How does a binder grip a surface that is part strand and part helix? Backbone groups and charged side chains need polar partners when they lose their water, while nonpolar side chains need a matching shape. This site on the addiction module toxin RelE, from Enterobacterales, poses both problems to a nanobody (VHH). All structures here are computed rather than measured, as is every verdict on whether an edit strengthens, weakens or maintains binding.

Target sequence: MGKSKRARLPFRSDYTKTFVKAWERYNKAGRRDMHETAAIMSMVLSGNPLPAHYNDHALTGNMQGFRELHIGGDYLLVYRLDDEKHLVVFTDLGTHAELFE

Starting nanobody: EVQLVESGGGVVQPGRSLRLSCAASGFSLSFYNMHWVRQAPGKGLEWIGNILLPGITQYNPSLKSLVTISRDDSTNTLYLQMNSLRAEDTAIYYCARQKFPGYLPSAEDYYFDSWGKGTLVTVSS

Co-folded model of the target and the binder:
């Protein structure tokens, strides 16, 4: 049960170089709504459950410890959440093919 | 070569608003999480808020309704808008750069690696 009360600090945010490069590429290309992507990232940082349609879920196998969500269609956001450090690390962004194949 | 220079401080009456600036050089603000912190006389550092790489802002819940952080990438300048100022907002205000992460955090290296010299805000009648 939540021991913290209101006024809890938001999750800290960090990134991998892979994420930064992916973000820059999509932002420059203009094919995706980067405002929507940022809004979803803000939801992740809130610590609250995301709306079900984003299909946020833990990854398994060689990606154990990572989570992914579906921004729309085949466009994915991959991150790690470390509750102990109150930290989210955004690790990748892109289509399933770009990320896993 | 990395520099952060805060400006816009001064004496302001309670209830008024003030906008602080932080001019960055030697790096691009758009590649880093940037933060505002302050230190009131006799107190420790207090985190005000940040603006993250994608442009997301987060705020200290106790200050959320009073502050807004923005940046202008074309001038490489970070801003802090403060409203409804109170005597307790008297402090030195600093902008700070979060260390750029190139790795998974196995150590706690998410703290700041560059700071400005600060700008003093005094809220006084």
């Amino acid at each position: 049960m939540g021991k913290s009360k209101r006024a809890r600090l938001p999750f800290r945010s960090d990134y991998t170089k892979t994420f930064v490069k992916a973000w820059e590429r999509y932002n420059k290309a203009g094919r995706r709504d980067m405002h929507e992507t940022a809004a979803i990232m803000s939801m992740v940082l809130s610590g609250n459950p995301l709306p079900a349609h984003y299909n946020d879920h833990a990854l398994t196998g060689n990606m154990q410890g990572f989570r992914e969500l579906h921004i729309g269609g085949d466009y994915l956001l991959v991150y790690r959440l470390d509750d102990e450090k109150h930290l989210v690390v955004f690790t990748d962004l892109g289509t399933h093919a770009e990320l896993f194949e | 070569e990395v520099q952060l220079v805060e400006s816009g401080g001064g004496v302001v009456q309670p209830g008024r608003s003030l906008r602080l600036s932080c001019a960055a050089s030697g790096f691009s603000l758009s590649f880093y999480n940037m933060h505002w912190v302050r230190q009131a006389p006799g107190k420790g550092l207090e985190w005000i808020g940040n603006i993250l790489l994608p442009g997301i802002t987060q705020y200290n819940p106790s200050l959320k309704s009073l502050v807004t952080i923005s940046r202008d990438d074309s001038t490489n300048t970070l801003y802090l808008q403060m409203n409804s100022l109170r005597a307790e907002d008297t402090a030195i205000y600093y902008c700070a750069r979060q260390k750029f992460p190139g790795y998974l955090p196995s150590a706690e290296d998410y703290y700041f690696d560059s700071w400005g010299k600060g700008t003093l805000v005094t809220v006084s009648s």

Residues are numbered sequentially along each chain, not by an antibody scheme. Each step makes one edit to the current lead, which at first is the starting nanobody.

## Step 1: F100->L

What happens when leucine replaces an aromatic ring in CDR3?

Result: The variant underperforms in silico and is set aside. Binder F100 rests against V20 on a target helix, whereas the leucine variant cannot be placed reliably on the target. Nonpolar character alone seems insufficient here, and shape may matter too.

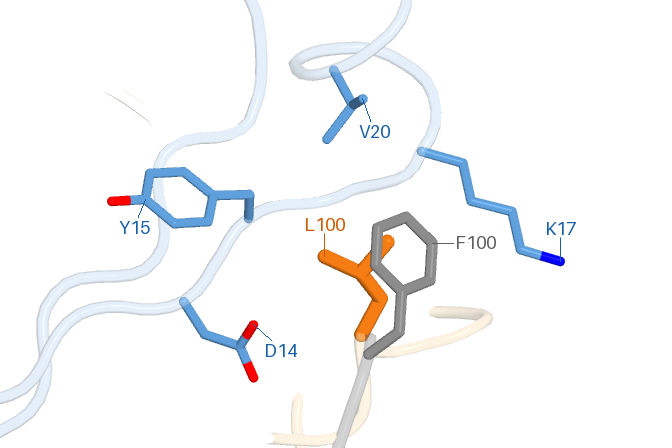
F100->L is shown with the old side chain in gray, the new one in orange, and target D14, Y15, K17 and V20 in blue. Dashes in these pictures mark polar contacts in a single prediction; some don't hold up in repeat predictions, and the text doesn't count them.

## Step 2: P105->S

How does the design fare with serine in place of this CDR3 proline?

Result: The modelled interface deteriorates sharply, so P105 stays. The proline only grazes target K85 and V89, yet the serine variant has no dependable binding position. Such light contacts do not explain the loss; the ring may help by restraining the loop.

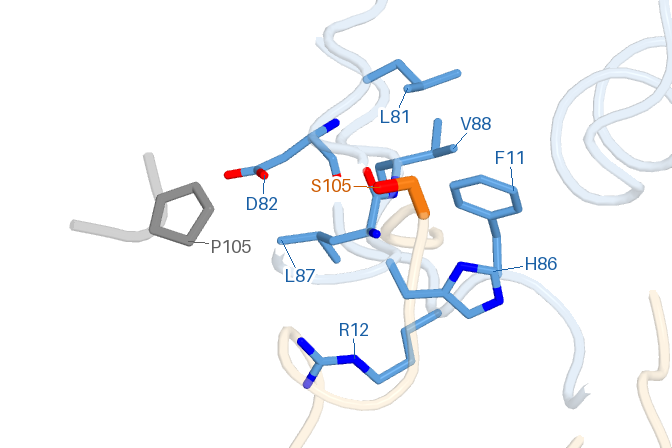
P105->S is laid onto the earlier design's pose, near target F11, R12, H86 and L87.

## Step 3: Y110->Q

What follows from exchanging a CDR3 tyrosine for glutamine?

Result: This edit underperforms badly in silico and is dropped. Binder Y110 lies against target R12, a common pairing of aromatic ring and arginine. With glutamine the predicted complex is uncertain, so the loss cannot be pinned on that contact.

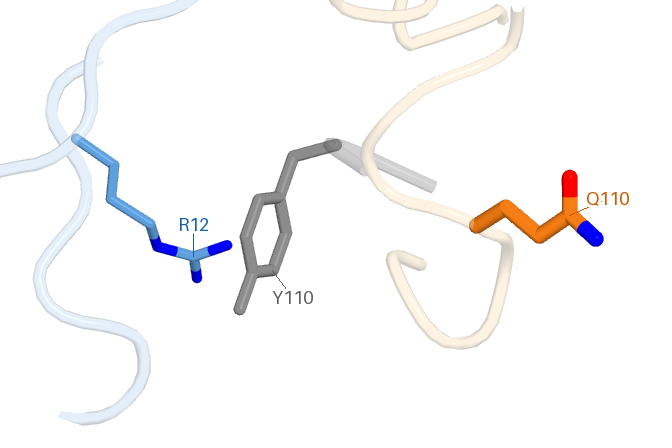
Y110->Q appears beside target R12, with the variant laid onto the earlier design's pose.

## Step 4: Q58->E

What does turning a CDR2 amide into an acid do?

Result: The modelled interface deteriorates greatly, and Q58 is retained. Glutamine touches target P10 and hydrogen-bonds to the backbone of target F11, while the glutamate variant finds no convincing placement. Glutamate is similar in shape but charged and unable to donate a side-chain hydrogen bond, which may make it a poor backbone partner.

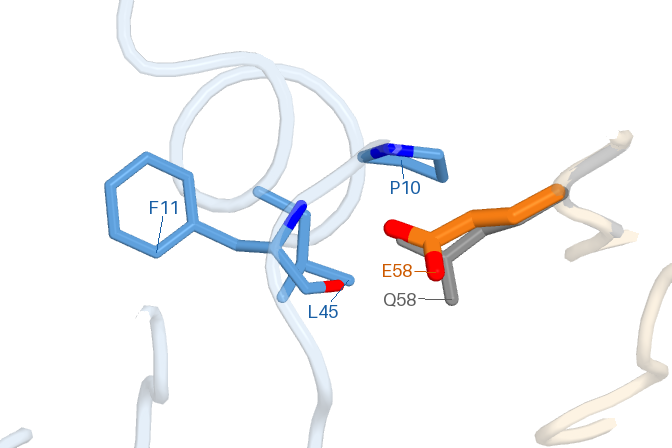
Q58->E is overlaid on the earlier design's pose, with target P10, F11 and L45.

## Step 5: N33->V

How does valine compare with asparagine in CDR1?

Result: Valine underperforms by a wide margin in silico and is not kept. Binder N33 hydrogen-bonds to the backbone of target S13 and to target Y15, which it also leans against. A valine side chain can form neither bond, a plausible reason why no reliable complex emerges.

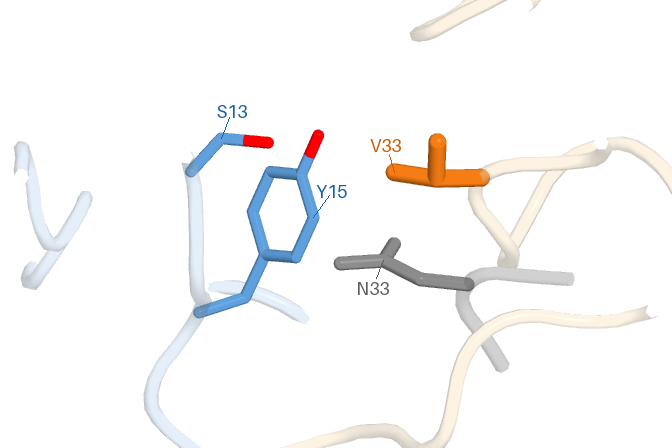
N33->V is shown with target S13 and Y15.

## Step 6: P101->G

What happens when this CDR3 proline becomes glycine?

Result: The modelled interface improves greatly, and the variant becomes the current lead. Proline only brushes the target from D14 to K17, whereas glycine makes a backbone hydrogen bond to target D14. Farther along the loop, binder A107 and D109 gain backbone hydrogen bonds to target R12. Glycine has the backbone NH that proline lacks and permits more conformations, which probably lets CDR3 settle along the strand.

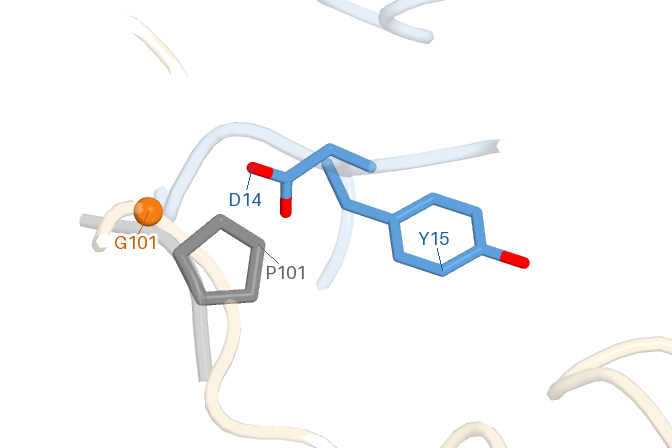
P101->G is shown next to target D14 and Y15.

## Step 7: F100->I

With G101 in place, how does isoleucine fare at the neighboring CDR3 position?

Result: It outperforms phenylalanine in silico and is carried forward. Both side chains contact target Y15 and V20, so the differences lie elsewhere. Binder G101 gains a backbone-to-backbone hydrogen bond with target Y15, and binder L104 a backbone bond to target K85, while framework W47 and P61 lose touch with target L9.

Isoleucine branches closer to the backbone than phenylalanine or leucine does, which may seat the loop better. Leucine was tested beside P101, however, so that comparison is indirect.

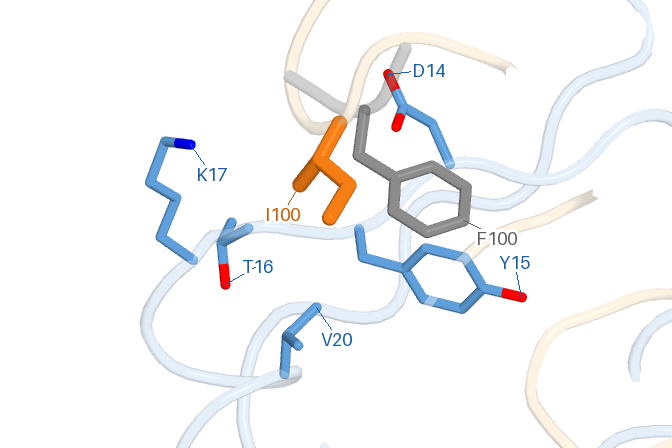
F100->I is shown among target D14, Y15, T16, K17 and V20.

## Step 8: Y110->D

What is the effect of a short acid in place of this CDR3 tyrosine?

Result: The modelled interface holds about level, and the current lead keeps Y110. Aspartate makes no lasting target contact, and binder A107 and D109 lose their backbone bonds to target R12. The contacts do not explain why this costs so little. Glutamine fared much worse in an earlier background, but here the tyrosine's contact with R12 appears dispensable.

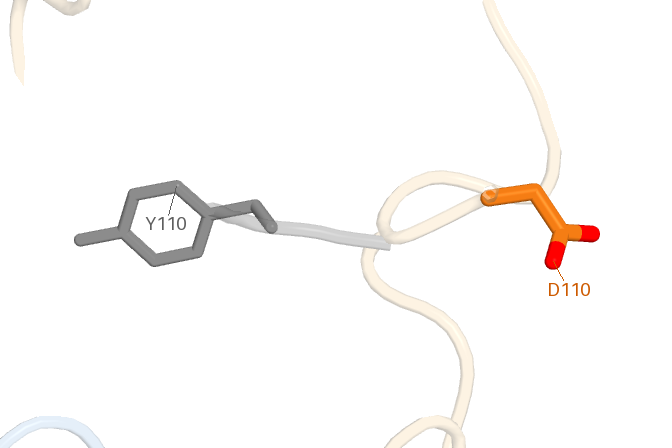
Y110->D is shown with the old binder laid onto the new pose and no target residue close enough to draw.

## Step 9: P54->S

How does CDR2 respond when its proline becomes serine?

Result: The variant underperforms heavily in silico, so P54 remains. Proline nestles against target W23, A38 and M41, a nonpolar helical patch, and serine keeps only W23. The binder shifts: its L53 loses a backbone bond to target Y15 and contact with target V20, and its A107 loses the bond to target R12. A small, polar residue probably neither fills the patch nor braces the loop.

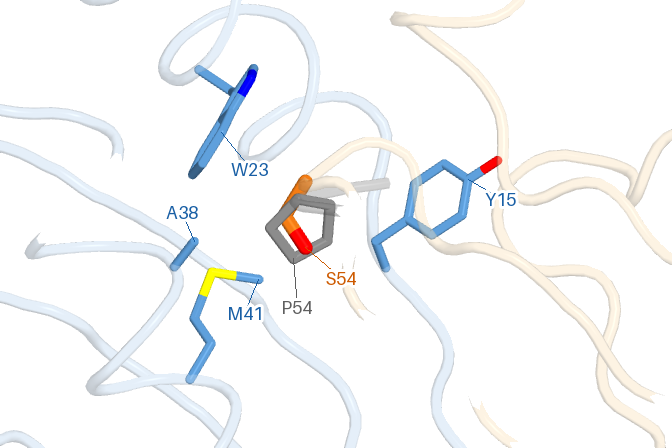
P54->S is shown with target Y15, W23, A38 and M41.

## Step 10: L52->W

What does a large aromatic side chain do at this CDR2 position?

Result: The modelled interface deteriorates severely, and the edit is discarded. Leucine skims target S13, Y15 and L45, while tryptophan presses against target Y15, F19, M41 and F90. Binder N33 trades its hydrogen bond to Y15 for a backbone one, and binder L53 loses both its bond and its packing there. The added bulk seems to disturb its neighbors, outweighing the new contacts.

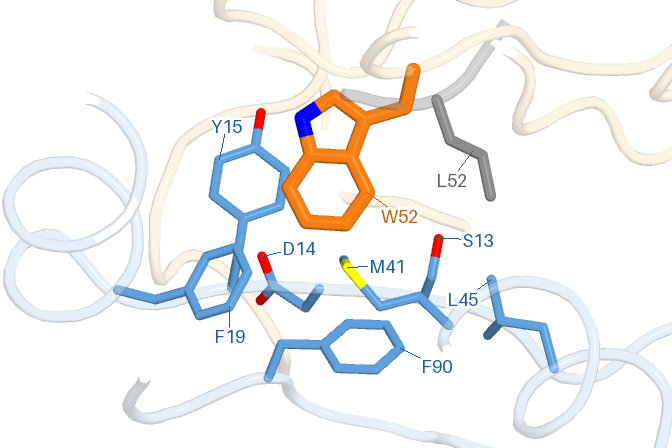
L52->W is shown among target S13, Y15, F19, M41, L45 and F90.

## Step 11: P54->L

How does leucine compare with the CDR2 proline?

Result: Leucine underperforms in silico and is not adopted. It retains target W23, A38 and M41 and also reaches target M34 and T37, although binder L104 loses its backbone bond to target K85. The penalty is milder than with serine, suggesting that nonpolar contact helps but proline's compact, rigid ring suits the position best.

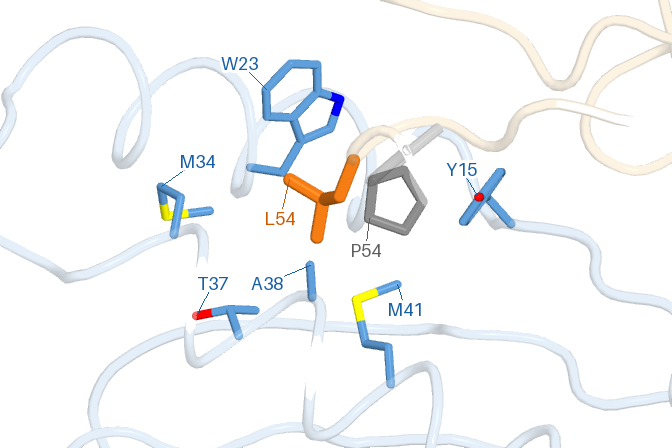
P54->L is shown with target W23, M34, T37, A38 and M41.

## Step 12: F31->S

What comes of replacing a CDR1 phenylalanine with serine?

Result: The modelled interface improves, and S31 joins the current lead. Phenylalanine lies against target W23 and E24; serine instead hydrogen-bonds to E24. Binder P61 and L104 also pick up contacts with target L9 and L87, respectively. A hydroxyl is probably a better neighbor for the charged glutamate than a nonpolar ring.

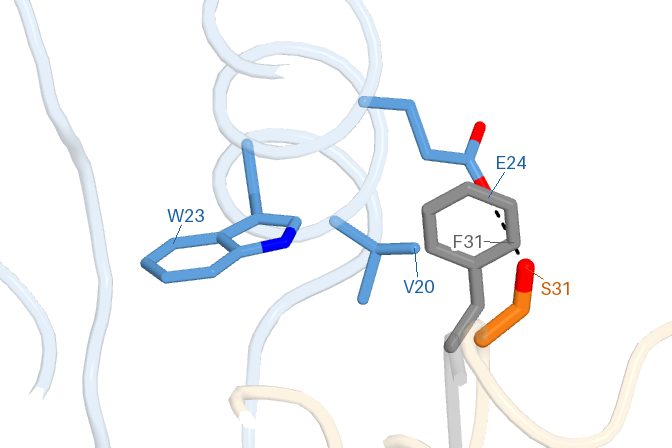
F31->S is shown beside target V20, W23 and E24.

## Step 13: L53->F

What happens when this CDR2 leucine becomes phenylalanine?

Result: In silico the variant underperforms markedly, leaving L53 in place. Both residues contact target Y15, V20 and W23, and the ring adds target F19, but the backbone hydrogen bond to Y15 disappears. Binder N33 also loses its bond to Y15, while binder P54 and I100 lose target A38 and V20, respectively. Despite some gains elsewhere, the ring appears to crowd a closely fitted region.

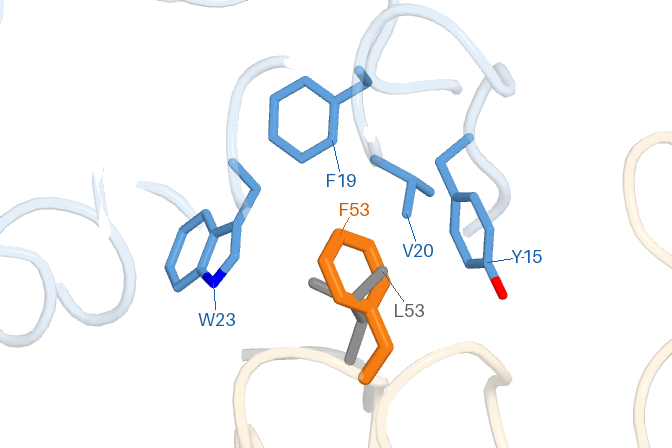
L53->F is shown with target Y15, F19, V20 and W23.

## Step 14: Q58->L

How does a nonpolar side chain fare in place of the CDR2 glutamine?

Result: A large deterioration of the modelled interface keeps Q58 in the current lead. The binder adopts a different pose, with leucine against target M41, S42 and L45, and without glutamine's contact with target P10 or its bond to the F11 backbone. Together with the glutamate variant, this suggests that the neutral amide helps position the binder.

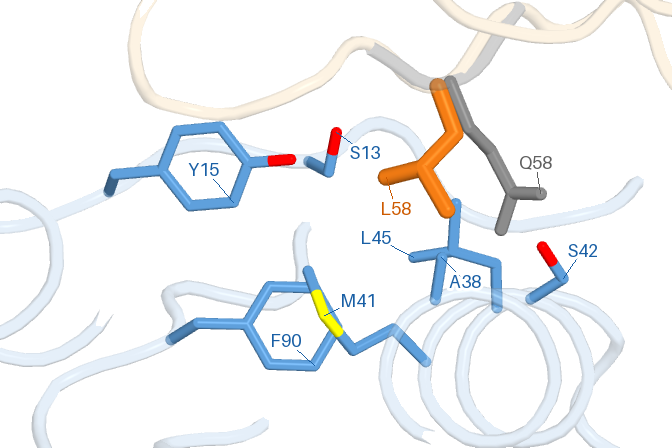
Q58->L is shown near target M41, S42 and L45, with the old binder laid onto the new pose.

## Step 15: S106->D

What does a negative charge do at this CDR3 position?

Result: The variant roughly matches the current lead in silico, and S106 stays. Serine makes a backbone hydrogen bond to target R12, whereas aspartate has no persistent target contact. Binder L104 loses target L87, while framework W47 and P61 gain target L9 and A7. An acid near an arginine does not guarantee a salt bridge.

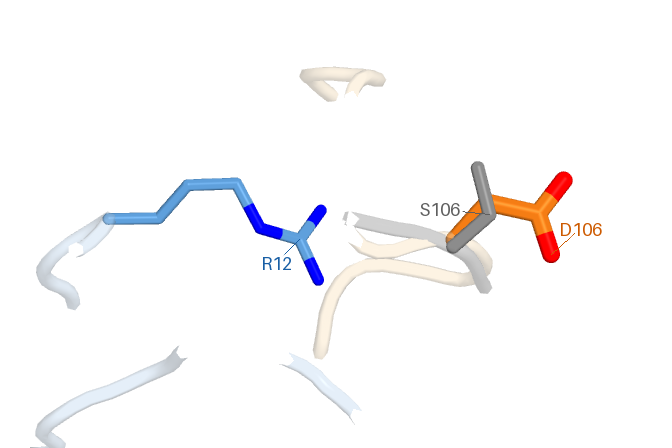
S106->D is shown near target R12.

## Step 16: S31->I

How does isoleucine compare with the CDR1 serine?

Result: The modelled interface deteriorates, so serine is kept. Isoleucine touches target V20 and E24 and makes a backbone bond to target Y15, but gives up the hydrogen bond to E24. Binder N33 also exchanges its usual bond and packing with Y15 for a backbone bond. Like phenylalanine, isoleucine may suffer from offering the glutamate no polar partner.

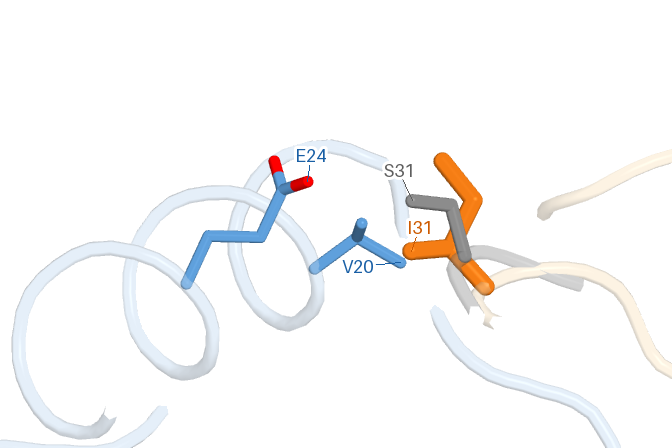
S31->I is shown with target V20 and E24.

## Step 17: S31->R

What does a long, positively charged side chain do at the same position?

Result: Arginine performs about as well as serine in silico, and the current lead is unchanged. It lies along target E24 and forms a salt bridge in place of serine's hydrogen bond, while binder L104 loses contact with target R12. Either polar partner seems to suit E24, with no evident bonus for charge.

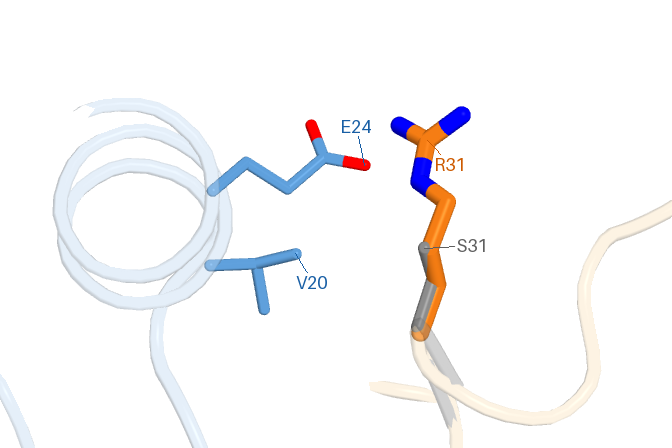
S31->R is shown beside target V20 and E24.

## Step 18: S106->Y

What follows when this CDR3 serine becomes tyrosine?

Result: The modelled interface is about as good as before, and the edit is not carried forward. Tyrosine preserves the backbone hydrogen bond to target R12, and framework W47 and P61 gain contacts with target L9 and A7. Since serine, aspartate and tyrosine fare alike, this side chain appears to matter little.

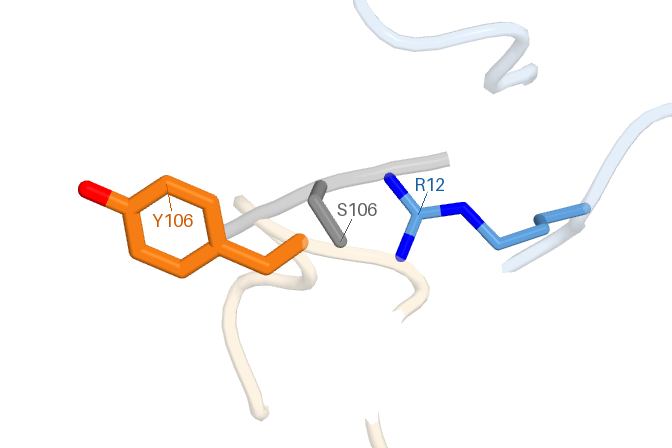
S106->Y is shown next to target R12.

## What this target wants from a binder

The best design of the series carries P101->G, F100->I and F31->S. It far outperforms the starting nanobody in silico, and its interface is predicted with confidence.

Final sequence: EVQLVESGGGVVQPGRSLRLSCAASGFSLSSYNMHWVRQAPGKGLEWIGNILLPGITQYNPSLKSLVTISRDDSTNTLYLQMNSLRAEDTAIYYCARQKIGGYLPSAEDYYFDSWGKGTLVTVSS

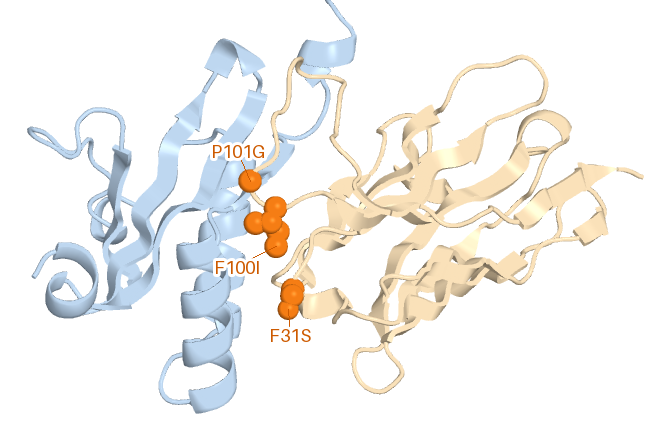
The whole final complex shows the target in pale blue, the binder in pale orange, and the side chains that differ from the start as orange spheres.

Along the target stretch from F11 to Y15, the predictions favor hydrogen bonding. Neutral amides at binder N33 and Q58 meet the target backbone, as does the untested Q98. In CDR3, glycine at 101 appears to let the binder's own backbone engage target R12, D14 and Y15, and proline is preferred to serine at 105.

On the helical surface, the predictions favor nonpolar side chains of modest size: binder L53 against target Y15, V20 and W23, binder P54 against target W23, A38 and M41, and binder I100 against target Y15 and V20. Binder position 31 does best with a polar partner for target E24, either serine or arginine. Binder position 106 is tolerant, while 110 gives mixed results that may depend on the rest of the loop.

The predictions argue against aromatic bulk at binder positions 52 and 53, nonpolar side chains at 31, 33 and 58, an acid at 58, and replacing the proline at 54. Extra contacts tend not to pay when they disturb the hydrogen bonds around target Y15.